A leucine near the end of a helix sits at the heart of this site on the PTS EIIA type-4 domain of DagR, a transcriptional regulatory protein from Salmonella typhimurium. We will compare a series of variants of a 76-residue minibinder against it. All the structures and binding effects described here come from computation, and none has been measured.

The target sequence is DCGVILIAHGATTATSQAQYVNRVLERELFSAIDMPFEQSVHDTLETLTQMIQTRQYRRLILLVDIGSLIHFGSTISKLFQIDVLLMPNITLTSLLEVGLDLSYETSDLPQLTALLQSKNIPCQLCTPQQENGGKVL

The starting binder is LALRIAGMRFVQKEAKGMPDDVTHNAIVAFLDVLELPTNKERRKGIEEFIEKMRKKAPEYAEKIRKILFKFLEQNS

Structure prediction before any mutation:
Amino acid sequence: DCGVILIAHGATTATSQAQYVNRVLERELFSAIDMPFEQSVHDTLETLTQMIQTRQYRRLILLVDIGSLIHFGSTISKLFQIDVLLMPNITLTSLLEVGLDLSYETSDLPQLTALLQSKNIPCQLCTPQQENGGKVL
Amino acid sequence: LALRIAGMRFVQKEAKGMPDDVTHNAIVAFLDVLELPTNKERRKGIEEFIEKMRKKAPEYAEKIRKILFKFLEQNS
């Protein structure tokens, strides 16, 4: 199963954006992890790790707002041995675009990655075999 | 899986206070190392990563090296 998780700085930022997009799409697609000001990047990674363990995702689309979180893509991919499509620098528009492209059962993260890149939406597919920790162009 | 999670947590704990990029790069490199089959290969992988770190972030390289070898010795 494929998870769709949004992580953003702010006490309710990710939650509010996920709720809005889920309502517009009429689907419970996005899950959210809020990163309040006082919460460290390390604590957030632990929360993400536990969520993935509990839900047992076999693939992940991970959307993050600020560049330091881009390392989560490669870290999670190698930690759980799953493919992770990392989308940095998210905006409400990019969330809606991804949500619309996922309206069909999209099991093929490489194909989705290529589609988003063709629209100039920053994203990178992180795989367990990738050597350099996942970079976003 | 259990060893990889333990490794990640150990580096996060021991590298507390270091820049996030340094810590995350170390974690990713160490997760690759832990997939190697022998302690000889794991030690070699650590040294190769540290050599790269000495060029880009020399002020953290030796502390990270100690952290990674400490975990490896404790879990060998």

That leucine is the target's L79, met by R4, I5 and M8 from the binder's first helix and L31 from its second. Binder R9 and D32 form salt bridges with target E46 and K78, respectively, and binder H24 rests against target H71 and F72. Each variant is built on, and compared with, the best design so far, called the template.

How would you rate I27L as a change to the binder? Neutral, the prediction says. In the second helix, isoleucine only grazes target T75, and leucine only grazes target L45. Neither isomer does much at the interface, which may explain the tie. The template stays as it is.

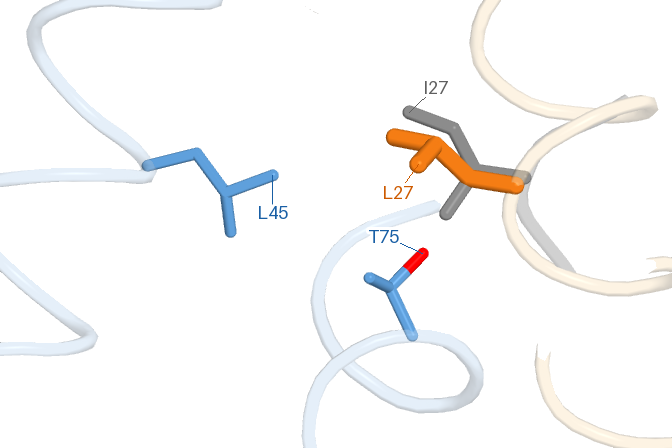
I27L near target L45 and T75, with the old side chain in gray, the new one in orange and target residues in blue. These views use one predicted model apiece and draw its polar contacts as dashes; only those that persist from model to model count as bonds in the text.

Is R4G bad news for binding? Yes, predicted binding suffers. This first-helix arginine lies against target L79 and hydrogen-bonds to its backbone. Glycine has no side chain for either job and tends to loosen helices. The variant has no reliable modelled pose, so these explanations are inferred from what is removed. R4 stays.

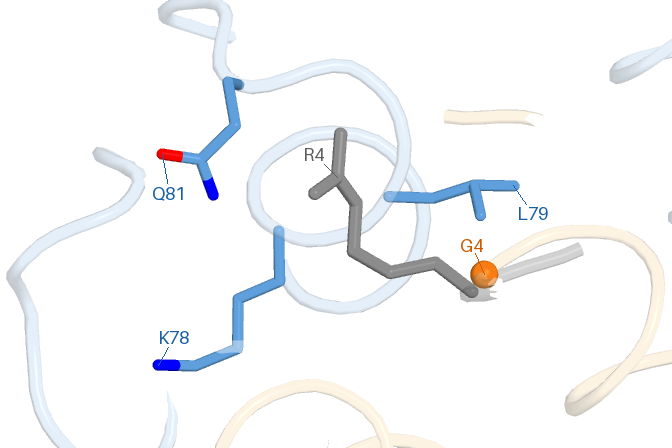
R4G beside target K78, L79 and Q81.

Would you expect R4V to help the binder engage the target? No, it is expected to hinder engagement severely, and again the binder cannot be placed with confidence. Valine is hydrophobic, but its short, branched side chain cannot donate a hydrogen bond. Arginine's reach and polar tip probably both matter, and the template keeps it.

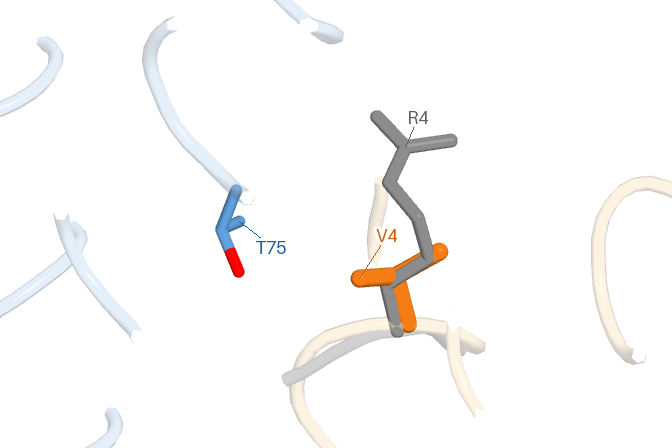
R4V near target T75, with the old binder laid onto the new pose.

Which way does affinity move with I5L/K56E? Upward, as computed. Leucine at position 5 leans on target L79 just as isoleucine does, though leucine generally suits a helix better. In the third helix, K56 has no steady partner, whereas E56 touches V136 in the target's tail. Binder N25 also gains contact with that tail, and binder D21 with target H71. The credit cannot be divided between the mutations, and both enter the template.

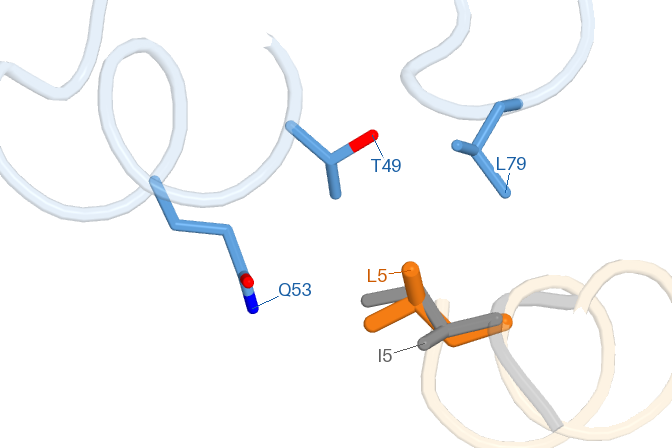
I5L with target T49, Q53 and L79.

How does V28N rate on this template? Most likely neutral for predicted binding. Valine, in the second helix, sits against target S74, T75, K78 and N132. Asparagine hydrogen-bonds to S74 and T75 while still touching K78, but binder D20 and D21 lose their contacts with target V41 and H71. The gains and losses may cancel, and valine remains.

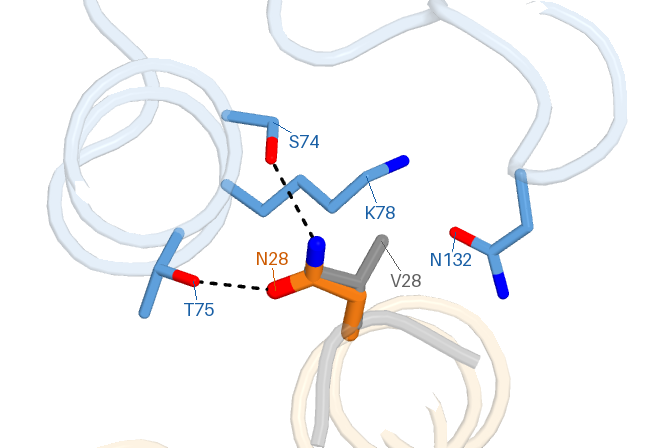
V28N among target S74, T75, K78 and N132.

Does R4G/L5I/K52E spell trouble? Yes, predicted binding suffers badly, and no dependable pose emerges. The variant removes the arginine that holds target L79, returns position 5 to isoleucine, and reverses the charge of a third-helix lysine that contacts target G133 and G134. R4G is unfavorable alone and probably contributes, but the shares of the other mutations are unknown. None is kept.

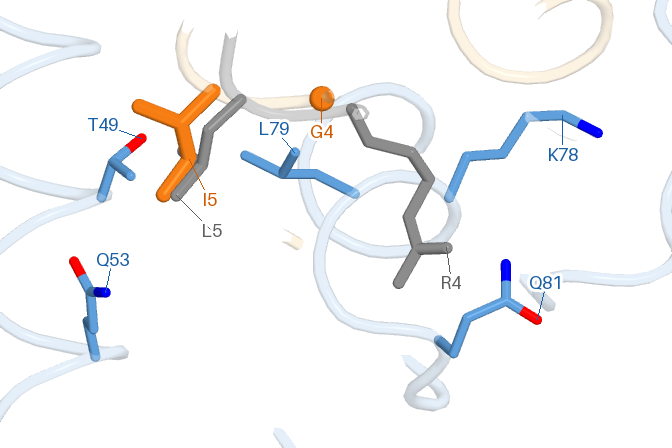
L5I and R4G with target T49, Q53, K78, L79 and Q81.

Should H24F/L31Q/F49Q help the binder engage? Yes, it is predicted to help slightly. Phenylalanine at position 24 keeps histidine's contacts with target H71 and F72 and adds V41 and H42, a plausible fit for a larger, nonpolar ring. Glutamine at 31 lies against target K78 and L79, as leucine does. At 49, in the third helix, glutamine gives up target V136 and only brushes N132. No single mutation can claim the gain, and all three join the template.

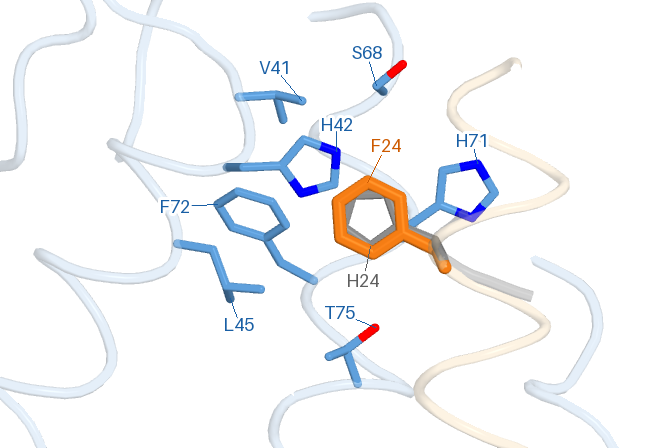
H24F surrounded by target V41, H42, L45, S68, H71, F72 and T75.

Where does affinity go with the reversal Q49F? Nowhere; the computed affinity stays about level. Phenylalanine trades the faint touch on target N132 for packing against V136, and binder D21 and V22 pick up target L137. These contacts with the very end of the target chain seem to be worth little here. Q49 remains.

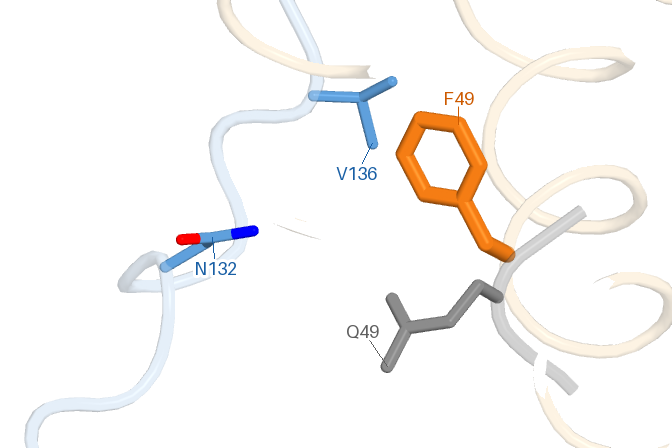
Q49F near target N132 and V136.

What rating would you give D32W? Neutral, going by the prediction. This second-helix aspartate forms a salt bridge with target K78, whereas tryptophan lies against K78 and Q129. Meanwhile binder E35, a turn farther along, takes over the salt bridge, which may cushion the loss of the charge. The template keeps D32.

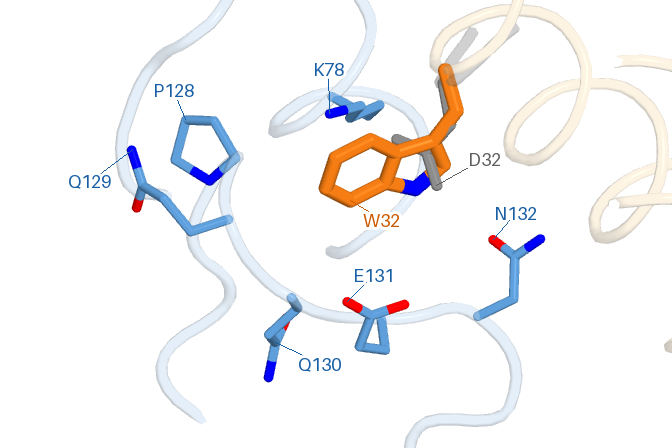
D32W with target K78 and the stretch from P128 to N132.

Is Q31E bad news? Yes, modelled binding falls sharply. Glutamine rests on target K78 and L79, and an acid might seem a natural partner for the lysine, yet this variant has no trustworthy pose. One likely reason is the cost of drawing a charged group out of water and pressing it against L79. The mutation is dropped.

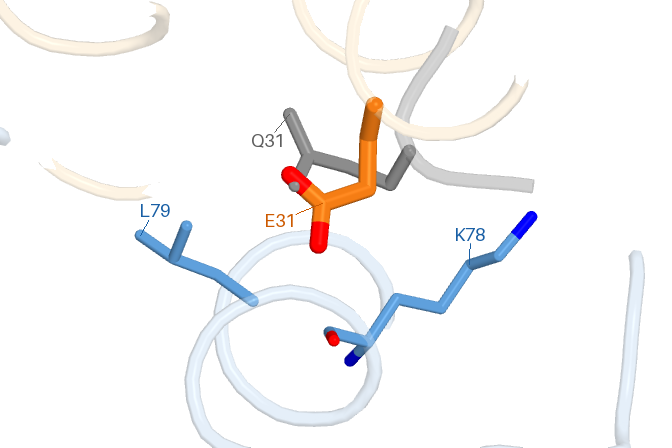
Q31E facing target K78 and L79.

Would you expect D32Y to improve engagement? No, it is predicted to hinder it. Tyrosine touches target K78 and hydrogen-bonds to the backbone of Q130 and N132, but the salt bridge disappears, and binder M8 and V28 lose target L79 and K78, respectively. Unlike D32W, this variant gains no replacement bridge, which could explain why the two aromatics fare differently. Aspartate stays.

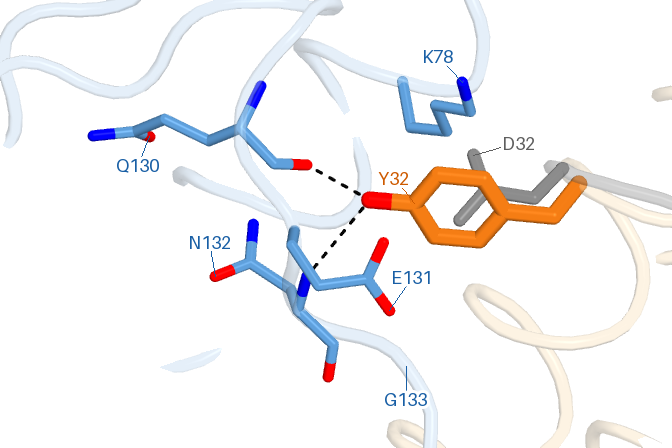
D32Y with target K78, Q130, E131, N132 and G133.

In which direction does V28N move affinity, now that the template carries H24F/L31Q/F49Q? Upward, according to the prediction. Asparagine preserves valine's packing on target T75 and K78 and again hydrogen-bonds to S74 and T75, as suits an amide beside small polar residues. This time binder F24 also reaches target L45, and binder D32 gains a hydrogen bond to target N132. The value of the mutation apparently depends on its neighbors. N28 enters the template.

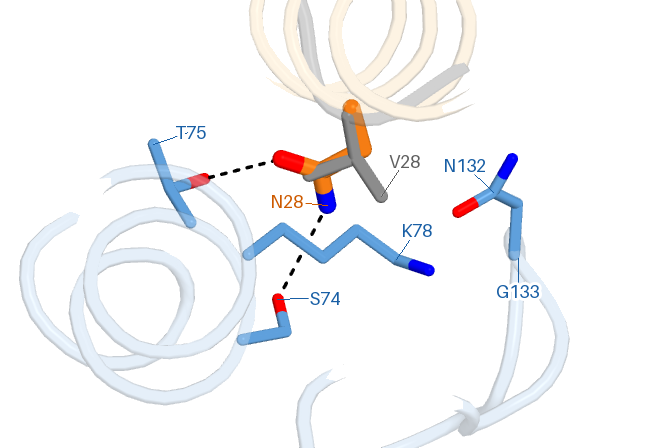
V28N with target S74, T75, K78, N132 and G133.

How would you rate E35M? Beneficial, by the computed result. Glutamate at this second-helix position scarcely reaches Q81 in a target loop, while methionine settles against it. A flexible, uncharged side chain may cover this edge of the site more readily than a carboxylate that prefers water. M35 is carried forward.

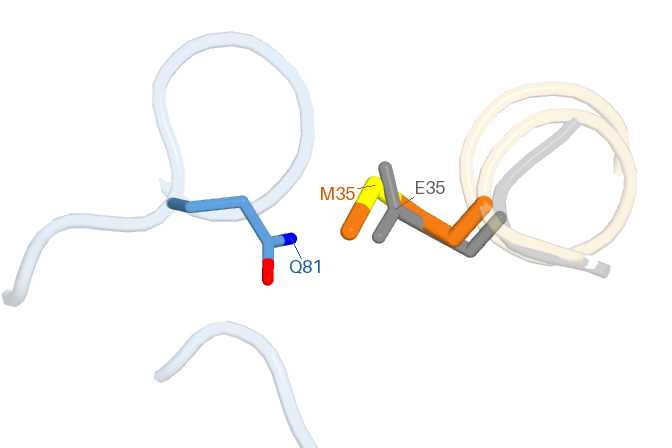
E35M next to target Q81.

Is going back to leucine with Q31L bad news? No, good news: predicted binding rises. Both side chains contact target K78 and L79, so the partners alone do not explain the difference. Leucine is presumably the better match for L79 and the hydrocarbon stem of K78. Binder R4 also regains its packing on L79, and binder D21 hydrogen-bonds to target H71, although some contacts elsewhere lapse. The template takes L31.

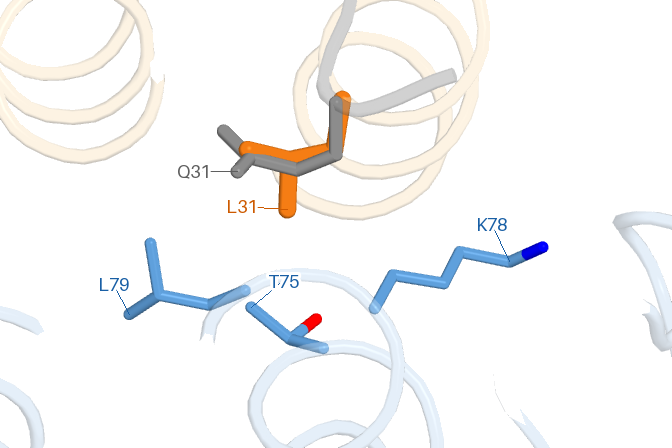
Q31L with target T75, K78 and L79.

Would N28V help the binder engage at this point? No, modelled engagement seems unaffected. Valine still touches target S74, T75 and K78, without asparagine's hydrogen bonds, and binder D32 loses its bond to target N132. Notice that asparagine comes out ahead with Q31 in the binder but ties in both comparisons with L31. Perhaps its hydrogen bonds matter more beside a polar neighbor, though other positions differ too. N28 stays.

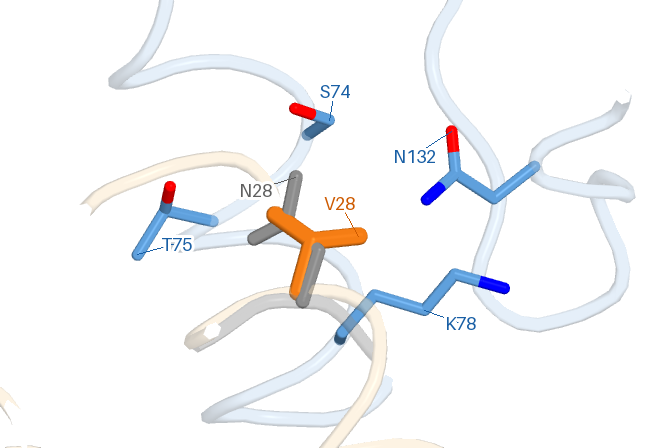
N28V among target S74, T75, K78 and N132.

Which way does L5V/D20S shift affinity? Neither way; predicted affinity holds roughly steady. The shorter valine at position 5 only skims target L79, where leucine sits snugly. Early in the second helix, serine keeps aspartate's hydrogen bond to target S68 but not its packing. A new salt bridge between binder K52 and target E131 may offset these losses. The pair is tolerated but not adopted.

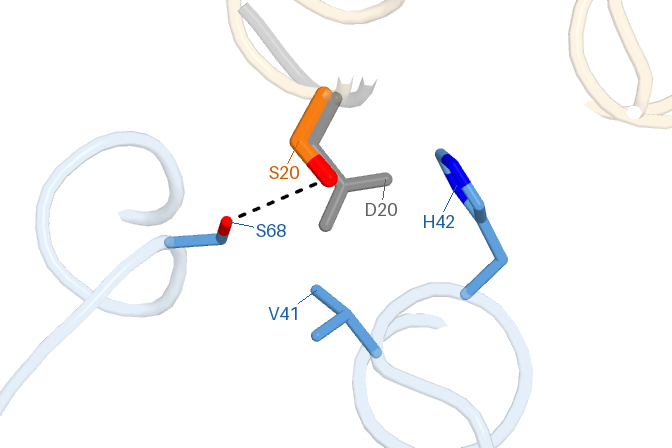
D20S near target V41, H42 and S68.

How does R9F rate as a modification? Harmful, the prediction indicates. On the first helix, arginine pairs its positive charge with target E46. Phenylalanine still touches that glutamate but offers it only a nonpolar ring, so the lost salt bridge is the likely cause. The template keeps R9.

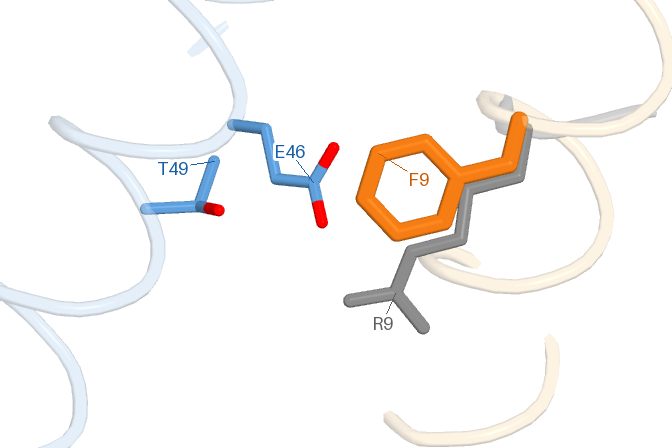
R9F with target E46 and T49.

The best design overall carries I5L/H24F/V28N/E35M/F49Q/K56E. It is predicted to bind far better than the start, and its interface is modelled with confidence.

Its sequence is LALRLAGMRFVQKEAKGMPDDVTFNAINAFLDVLMLPTNKERRKGIEEQIEKMRKEAPEYAEKIRKILFKFLEQNS

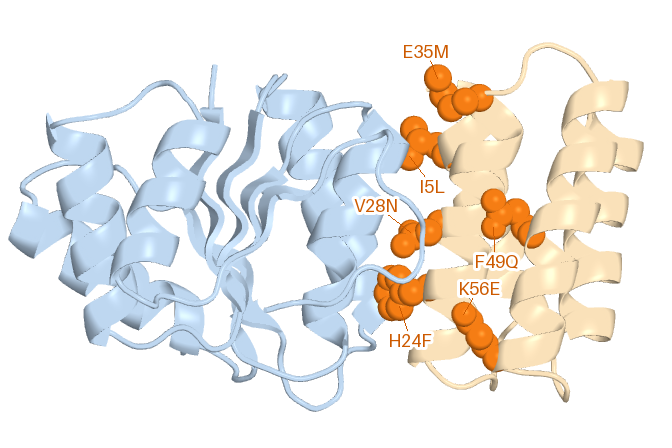
The whole final complex, with the target in pale blue, the binder in pale orange and the side chains that differ from the start as orange spheres.

So what does this target want from a binder? The predictions favor a largely hydrophobic cover over target L79, supplied by binder L1, L5, M8 and L31, with R4 reaching across to bond to its backbone. At position 31, leucine is preferred to glutamine, and glutamine is much preferred to glutamate. Around this center they favor complementary charges: binder R9 opposite target E46, and an acid such as binder D32 within reach of target K78.

Along the second helix, the favored design places phenylalanine at 24 among target V41, H42, L45, H71 and F72, although that mutation is never tested alone. Asparagine at 28 bonds to target S74 and T75 and matches or beats valine, depending on the background. Methionine at 35 suits target Q81 better than glutamate does. Positions 27 and 49 seem indifferent to the swaps tried.

The predictions argue against glycine or valine at position 4, phenylalanine at 9, a negative charge at 31 and tyrosine at 32. They also suggest caution about extra contacts with the target's tail, which often appear without any gain in computed binding.